Engineer: The target is the cation tolerance protein CutA, from Bacteria candidate phyla: MQKQPIWVLVNCNSDEEGEKIGRTVLKKHLGGCFDIFPRKLTEYFWPPKSGKIEKAGGCLLIIETLLDKYKEVTKEAKHFHSDQLPFIGYIQIHGVSNQYLKWLQGELK

The starting antibody Fv, numbered sequentially along each chain, is: VH: QVQLVETGGGLVQPGGSLRLSCEASEIDFGAYAMTWVRQAPGKGLEWVSLIKSDQTANLSDSLKGRFTVSRDNSKNTMNLEMNSLRAGDTAVYYCARGEGRTQRGMDVWGQGTTVTVSS VL: AIQLTQSPSSLSASVGDRVTITCQATHDIKKFLNWYQQKPGKAPKLLIYDATKLHTGVPSRFSGSGFGTTFTFTISSLQPEDIATYFCHQRLMFPYIFGPGTKVEIK

The predicted pose of the binder on its target:
Amino acid sequence: MQKQPIWVLVNCNSDEEGEKIGRTVLKKHLGGCFDIFPRKLTEYFWPPKSGKIEKAGGCLLIIETLLDKYKEVTKEAKHFHSDQLPFIGYIQIHGVSNQYLKWLQGELK
Amino acid sequence: QVQLVETGGGLVQPGGSLRLSCEASEIDFGAYAMTWVRQAPGKGLEWVSLIKSDQTANLSDSLKGRFTVSRDNSKNTMNLEMNSLRAGDTAVYYCARGEGRTQRGMDVWGQGTTVTVSS
Amino acid sequence: AIQLTQSPSSLSASVGDRVTITCQATHDIKKFLNWYQQKPGKAPKLLIYDATKLHTGVPSRFSGSGFGTTFTFTISSLQPEDIATYFCHQRLMFPYIFGPGTKVEIK
């Protein structure tokens, strides 16, 4: 599990929020790469158990890292995120090239 | 209706400490981020801190190391611990809640509690 | 960090006048700019969020416009109860700072 590549996914309310989180993660060597994708519209239930629907937009931030960095990445993301309860999760990447994995391991601390 | 009440203000000497509390009524406190804002006499509004229901907190850079924010969701309270107080910390301290998950604006405010730091 | 300025710092106008206040940001803050009213001796009150959207219960004589670095707050017909200081506030990124305020008085 120490060498398990993952994508960390963060729903952000602005590009600037996603960039701040992504750059902080890279500066601290908790991830090797981040990408931002437009998030045109999202709808969700809020407040909890109210039946009310809120809307938002912004970006999806994806961070390439290893599973053993996930908790520290989450801590940084929460610190900068504007949401009361942000979505932060990960997807396991079953396989990457050996050269990619060696690069990623070499960039993380 | 939703009500926020600040307590714990008072007169304190420079270098002293105070603990402010904000108590919320008639809301699901855990659904809201909570904010401290202060206003020195005759001055504008200054953002102090924000704390989310999961205890994630942000403080103004100038106040880090001296102030700490916390909350107890079971008691519907938020607290501000103020240490090493200075004359410049003299202000009315307001608590406020953020509307919505994205915290679009501070839609409910308390009436404030006054802190006076006198030499 | 993002800084905000407001102009004018104070103004005096007659009942019925159109009043305009400008807020300038040092960085592109998109729509993430709010306006608050603070009447003498009272806590602030949210008027406008996301630059242009009227908060529930706020009279329609209040409006906001702008995007990016320059924002305008307007009272279309000043009323006696609008005597207050008006603050802009950015919430794009922490720290979420306020502008210095604009004091509005009646002649």
């Amino acid at each position: 599990m120490q060498k398990q590549p993952i994508w960390v996914l963060v729903n952000c309310n602005s590009d600037e929020e996603g960039e701040k989180i992504g750059r902080t993660v890279l500066k601290k060597h908790l991830g090797g790469c981040f990408d931002i994708f437009p998030r045109k519209l999202t709808e969700y239930f809020w407040p909890p158990k109210s039946g009310k629907i809120e809307k938002a937009g912004g970006c999806l931030l994806i961070i390439e890292t290893l599973l053993d960095k996930y908790k520290e990445v989450t801590k940084e993301a929460k610190h900068f995120h504007s949401d009361q309860l942000p979505f932060i999760g990960y997807i396991q990447i079953h396989g990457v090239s050996n050269q990619y994995l060696k690069w990623l391991q070499g960039e993380l601390k | 209706q939703v009500q926020l009440v600040e307590t714990g203000g008072g007169l304190v000497q420079p270098g002293g400490s105070l603990r402010l509390s904000c108590e919320a009524s008639e809301i699901d406190f855990g659904a809201y981020a909570m904010t401290w804002v202060r206003q020195a006499p005759g001055k504008g509004l200054e953002w102090v801190s924000l704390i989310k229901s999961d205890q994630t907190a942000n403080l103004s850079d100038s106040l880090k190391g001296r102030f700490t924010v916390s909350r107890d969701n079971s008691k519907n309270t938020m607290n501000l611990e103020m240490n090493s107080l200075r004359a410049g910390d003299t202000a009315v301290y307001y608590c406020a809640r953020g509307e919505g998950r994205t915290q679009r604006g501070m839609d409910v405010w308390g009436q404030g509690t006054t802190v006076t730091v006198s030499s | 960090a993002i800084q905000l300025t407001q102009s004018p710092s104070s103004l005096s106008a007659s009942v019925g006048d159109r009043v305009t206040i400008t807020c300038q940001a040092t960085h592109d803050i998109k729509k993430f700019l709010n306006w608050y009213q603070q009447k003498p001796g009272k806590a602030p009150k949210l008027l406008i969020y996301d630059a242009t959207k009227l908060h529930t219960g706020v009279p329609s004589r209040f409006s906001g416009s702008g995007f990016g670095t320059t924002f305008t707050f307007t009272i279309s017909s000043l009323q006696p109860e609008d005597i207050a200081t008006y603050f802009c506030h950015q919430r794009l990124m922490f720290p979420y700072i306020f502008g210095p305020g604009t004091k509005v008085e009646i002649k």

Analyst: All structures and effects here come from comparing computed predictions, not from measurement.

Engineer: What do heavy-chain Y32W and light-chain L92E do together?

Analyst: They are expected to hurt. Y32 grazes target P47 and Q84, and L92 rests against target E16. The variant has no reliable placement. Repulsion between E92 and target E16 is plausible, but neither change is isolated.

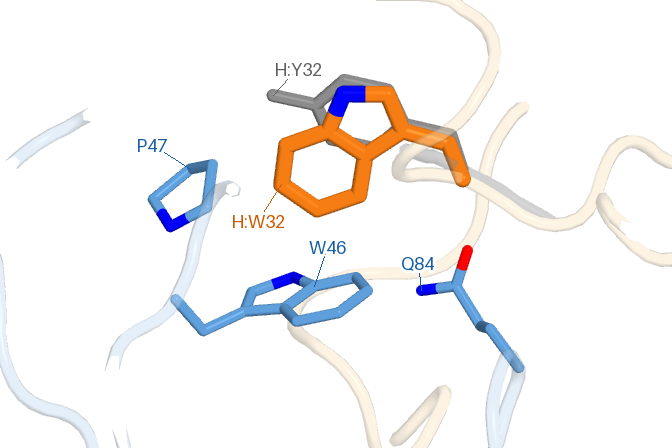
Heavy-chain Y32W near target W46, P47 and Q84, with the old side chain gray, the new orange and target residues blue. Dashes in these pictures mark polar contacts in a single prediction; the description keeps to bonds found in a majority of the models.

Engineer: And heavy-chain R101M?

Analyst: Computed binding holds steady. Methionine keeps the packing on target Y44 and W46 but loses arginine's salt bridge to D83. Removing a positive charge near target R39 may compensate. Arginine stays.

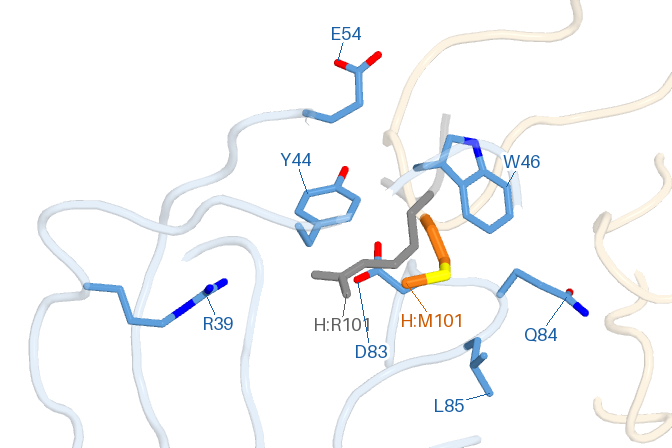
Heavy-chain R101M among target R39, Y44, W46 and D83.

Engineer: What about heavy-chain K52N with R104Y?

Analyst: That is a large predicted loss. K52 hydrogen-bonds to the backbone of target K78, H81 and D83, whereas R104 only brushes target E54. Asparagine may be too short to replace lysine, though the paired changes and an uncertain pose leave the cause open.

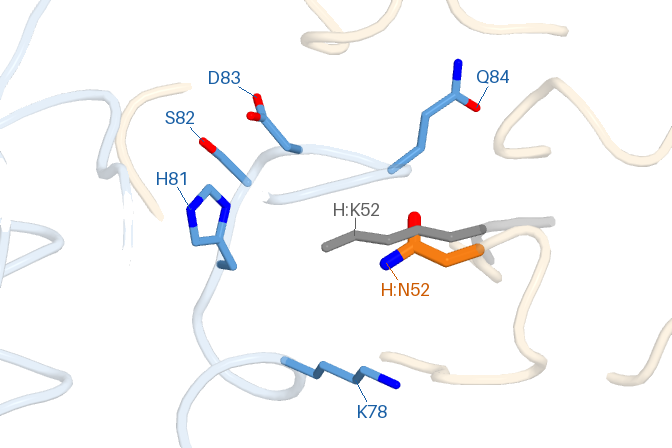
Heavy-chain K52N beside target K78, H81 and D83.

Engineer: Heavy-chain K52S with Q103H?

Analyst: Computed binding goes down sharply, again without a dependable pose. Q103 originally bonds to the backbone of target S82. Both steep losses replace K52, suggesting, without proving, that its amino group matters as a donor to backbone carbonyls.

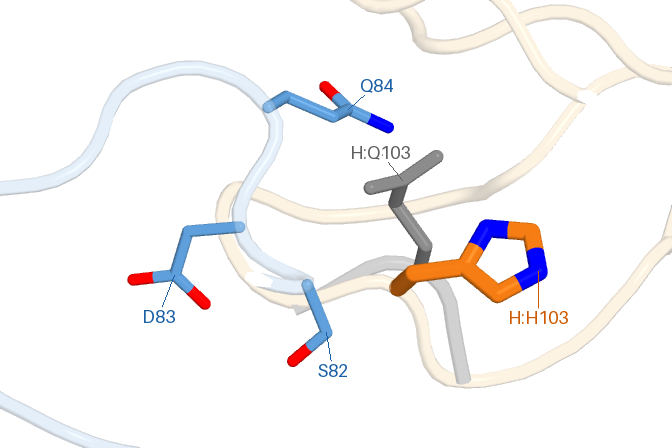
Heavy-chain Q103H near target S82, D83 and Q84.

Engineer: How does heavy-chain A31N fare?

Analyst: It is expected to help, and joins the best design so far. Asparagine keeps alanine's packing on target P48 and adds a backbone hydrogen bond to target Q84, perhaps by settling the loop.

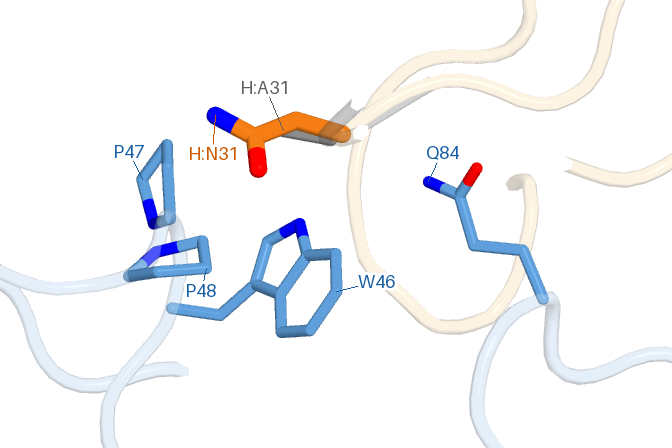
Heavy-chain A31N beside target P48 and Q84.

Engineer: Then heavy-chain A57S?

Analyst: The prediction hardly moves. Either residue only skims target H79, so the hydroxyl apparently adds little, and alanine stays.

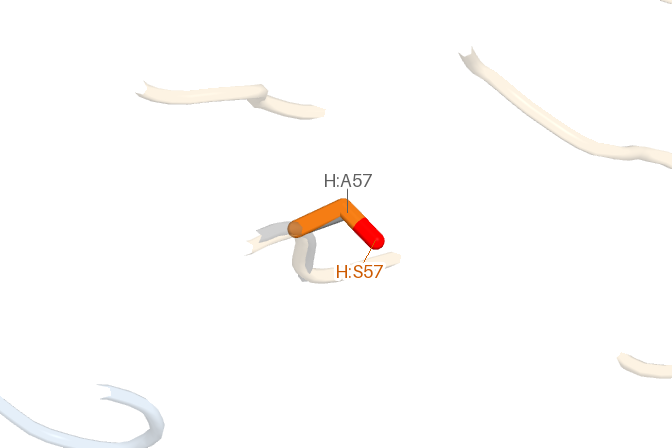
Heavy-chain A57S, with no target residue close enough to draw.

Engineer: Suppose heavy-chain N31A comes with Q55E.

Analyst: The pair is predicted to impair binding. Position 31 loses its bond to target Q84, and heavy-chain T56 stops packing on target K78. Neither residue at 55 makes steady contact, so undoing the earlier gain is the likelier cause.

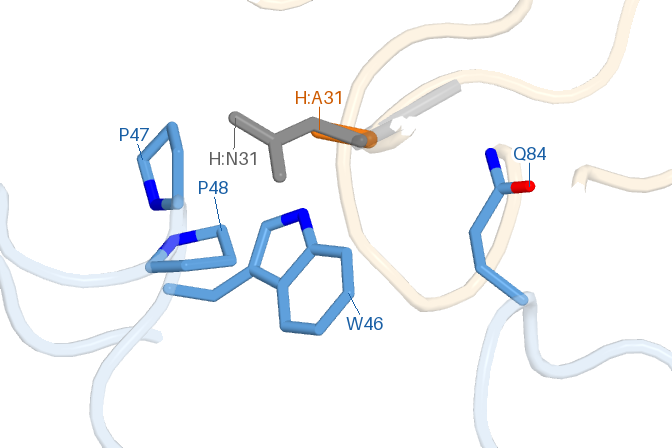
Heavy-chain N31A near target W46, P48 and Q84.

Engineer: What of heavy-chain R101W plus Q103K?

Analyst: Computed binding goes down. Tryptophan packs on target Y44, W46 and L85 but loses arginine's links to E54, D83 and Q84. K103 trades the bond to target S82 for one to N13 and a salt bridge with D83. These mixed contacts don't identify a cause.

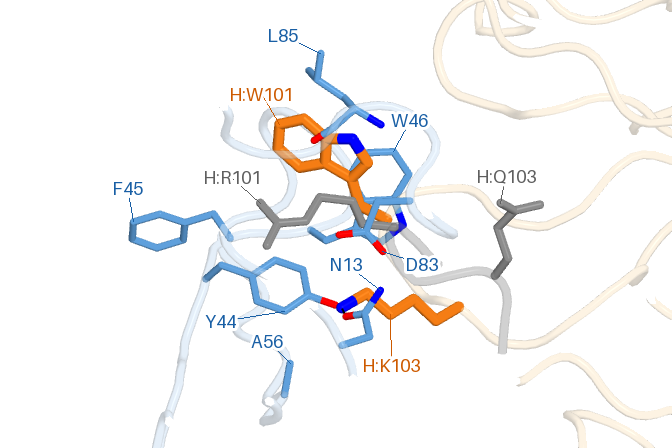
Heavy-chain R101W and Q103K among target N13, Y44, W46, D83 and L85.

Engineer: And light-chain L92T?

Analyst: It is a predicted loss, so leucine stays. Threonine still lies against target E16, but heavy-chain T56 loses its packing on target K78. The shorter side chain may shift how the antibody sits.

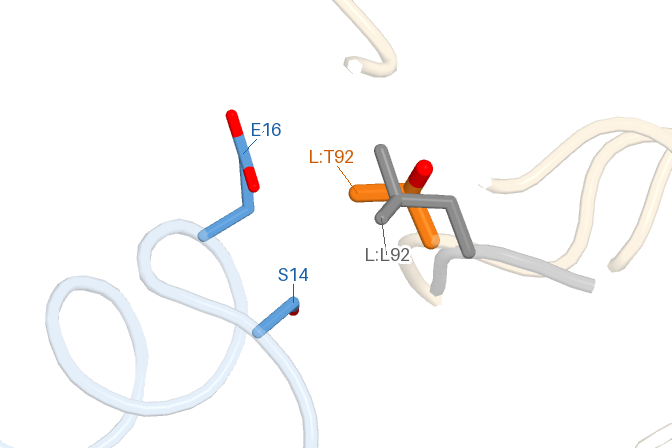
Light-chain L92T beside target S14 and E16.

Engineer: Heavy-chain N58R with light-chain D28N?

Analyst: Predicted binding is about the same, and neither is kept. R58 retains the bond to target H79's backbone and adds packing there, while position 28 still only grazes target E16. Light-chain K30 gains a salt bridge with target D15, without evident benefit.

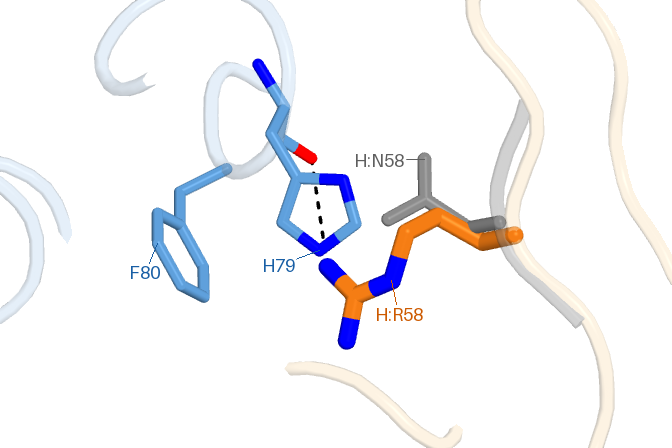
Heavy-chain N58R near target H79 and F80.

Engineer: What does heavy-chain T102N do?

Analyst: It leaves computed binding level. Threonine's packing on target N13 gives way to several glancing contacts, including target E54 and K55. Threonine stays.

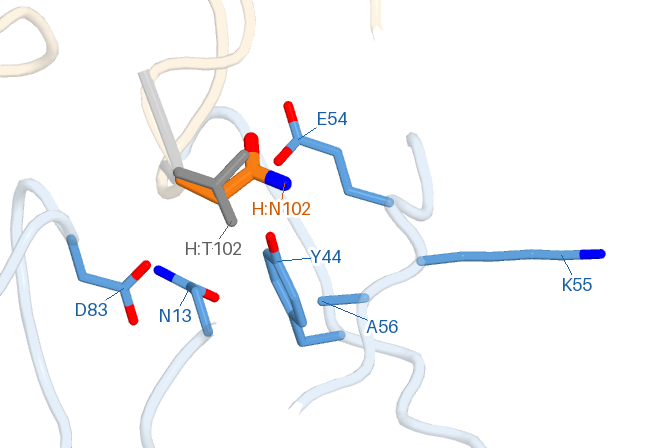
Heavy-chain T102N among target N13, E54 and K55.

Engineer: And heavy-chain R101N?

Analyst: This is a predicted gain, and it carries forward. Asparagine keeps the packing on target Y44 and W46, swaps the D83 salt bridge for a hydrogen bond, and adds bonds to the backbone of Q84 and L85. Heavy-chain G30 and S53 gain backbone bonds to target Q84, and heavy-chain T102 to target E54, though heavy-chain Q103 releases target S82. A compact, neutral amide seems to suit this spot.

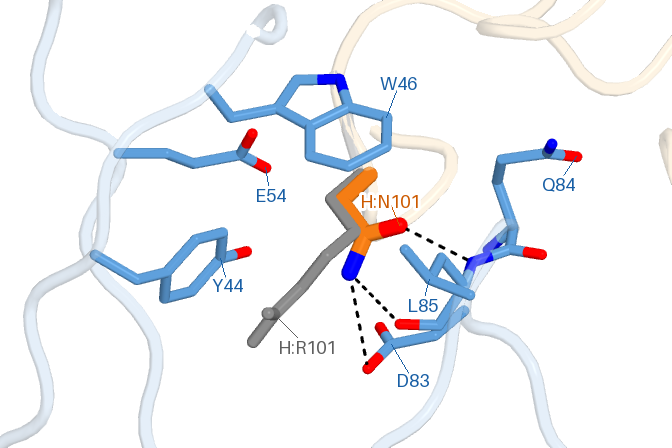
Heavy-chain R101N among target Y44, W46, D83, Q84 and L85.

Engineer: How about heavy-chain A57L with T102Q?

Analyst: Computed binding goes up, and both enter the best design so far. Q102 gives up threonine's packing on target N13, keeps the bonds to E54, packs on E54 and A56, and bonds to K55's backbone. L57 still only skims target H79, and heavy-chain N101 loses packing on target L85. Glutamine's reach may explain the gain, but no variant isolates it.

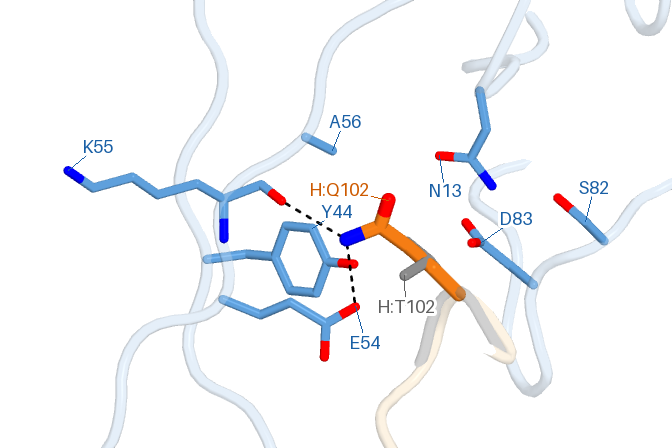
Heavy-chain T102Q near target N13, E54, K55 and A56.

Engineer: Heavy-chain Y32H?

Analyst: No real difference is predicted. Tyrosine brushes target P47 and Q84, histidine only Q84, so little seems at stake. Tyrosine stays.

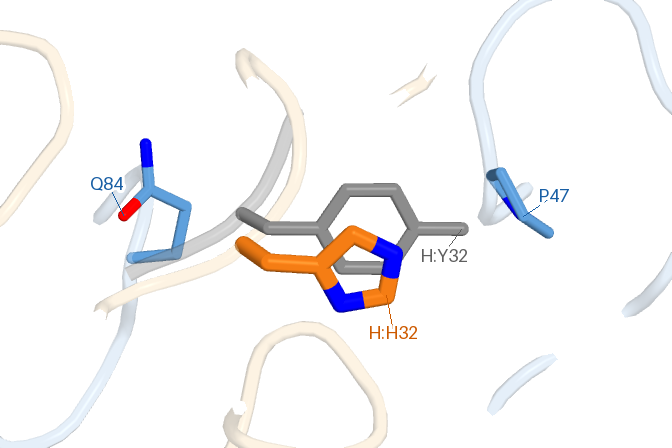
Heavy-chain Y32H beside target P47 and Q84.

Engineer: What about heavy-chain N101D?

Analyst: That is expected to hurt. Asparagine's packing and hydrogen bonds disappear, and heavy-chain Q102 and R104 lose contacts with target E54. Aspartate is similar in size, but its side chain cannot donate hydrogen bonds and puts a negative charge near target D83, which probably repels it.

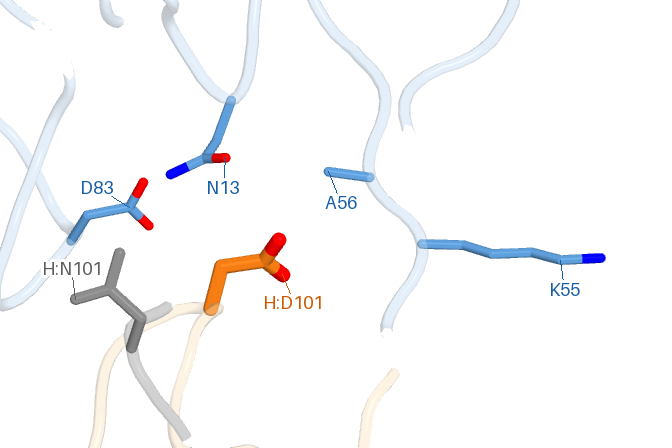
Heavy-chain N101D near target N13, K55, A56 and D83, with the old binder laid onto the new pose.

Engineer: Which design is best overall?

Analyst: The one with heavy-chain A31N, A57L, R101N and T102Q. Together they are predicted to improve binding greatly over the start, with moderate confidence in the interface. Its sequence is: VH: QVQLVETGGGLVQPGGSLRLSCEASEIDFGNYAMTWVRQAPGKGLEWVSLIKSDQTLNLSDSLKGRFTVSRDNSKNTMNLEMNSLRAGDTAVYYCARGEGNQQRGMDVWGQGTTVTVSS VL: AIQLTQSPSSLSASVGDRVTITCQATHDIKKFLNWYQQKPGKAPKLLIYDATKLHTGVPSRFSGSGFGTTFTFTISSLQPEDIATYFCHQRLMFPYIFGPGTKVEIK

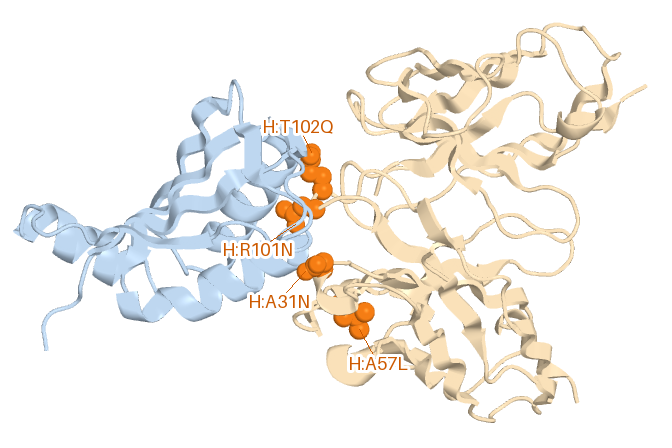
The whole final complex, target pale blue and binder pale orange, with side chains that differ from the start as orange spheres.

Engineer: So what does this target want from a binder?

Analyst: The predictions favor hydrogen bonding to the target's K78 to L85 stretch, often through its backbone. On the heavy chain, that means lysine at 52 and a small neutral amide at 101, which also packs on target Y44 and W46. Heavy-chain G30, A33 and S53 hold target Q84, while D54 pairs with target K78. They also favor heavy-chain N31 against target P48 and, less certainly, Q102 reaching target E54 through A56.

On the light chain, K30 pairs with target E16, and leucine at 92 is preferred to threonine. Avoid negative charge beside target D83, and possibly E16, and be wary of replacing heavy-chain K52.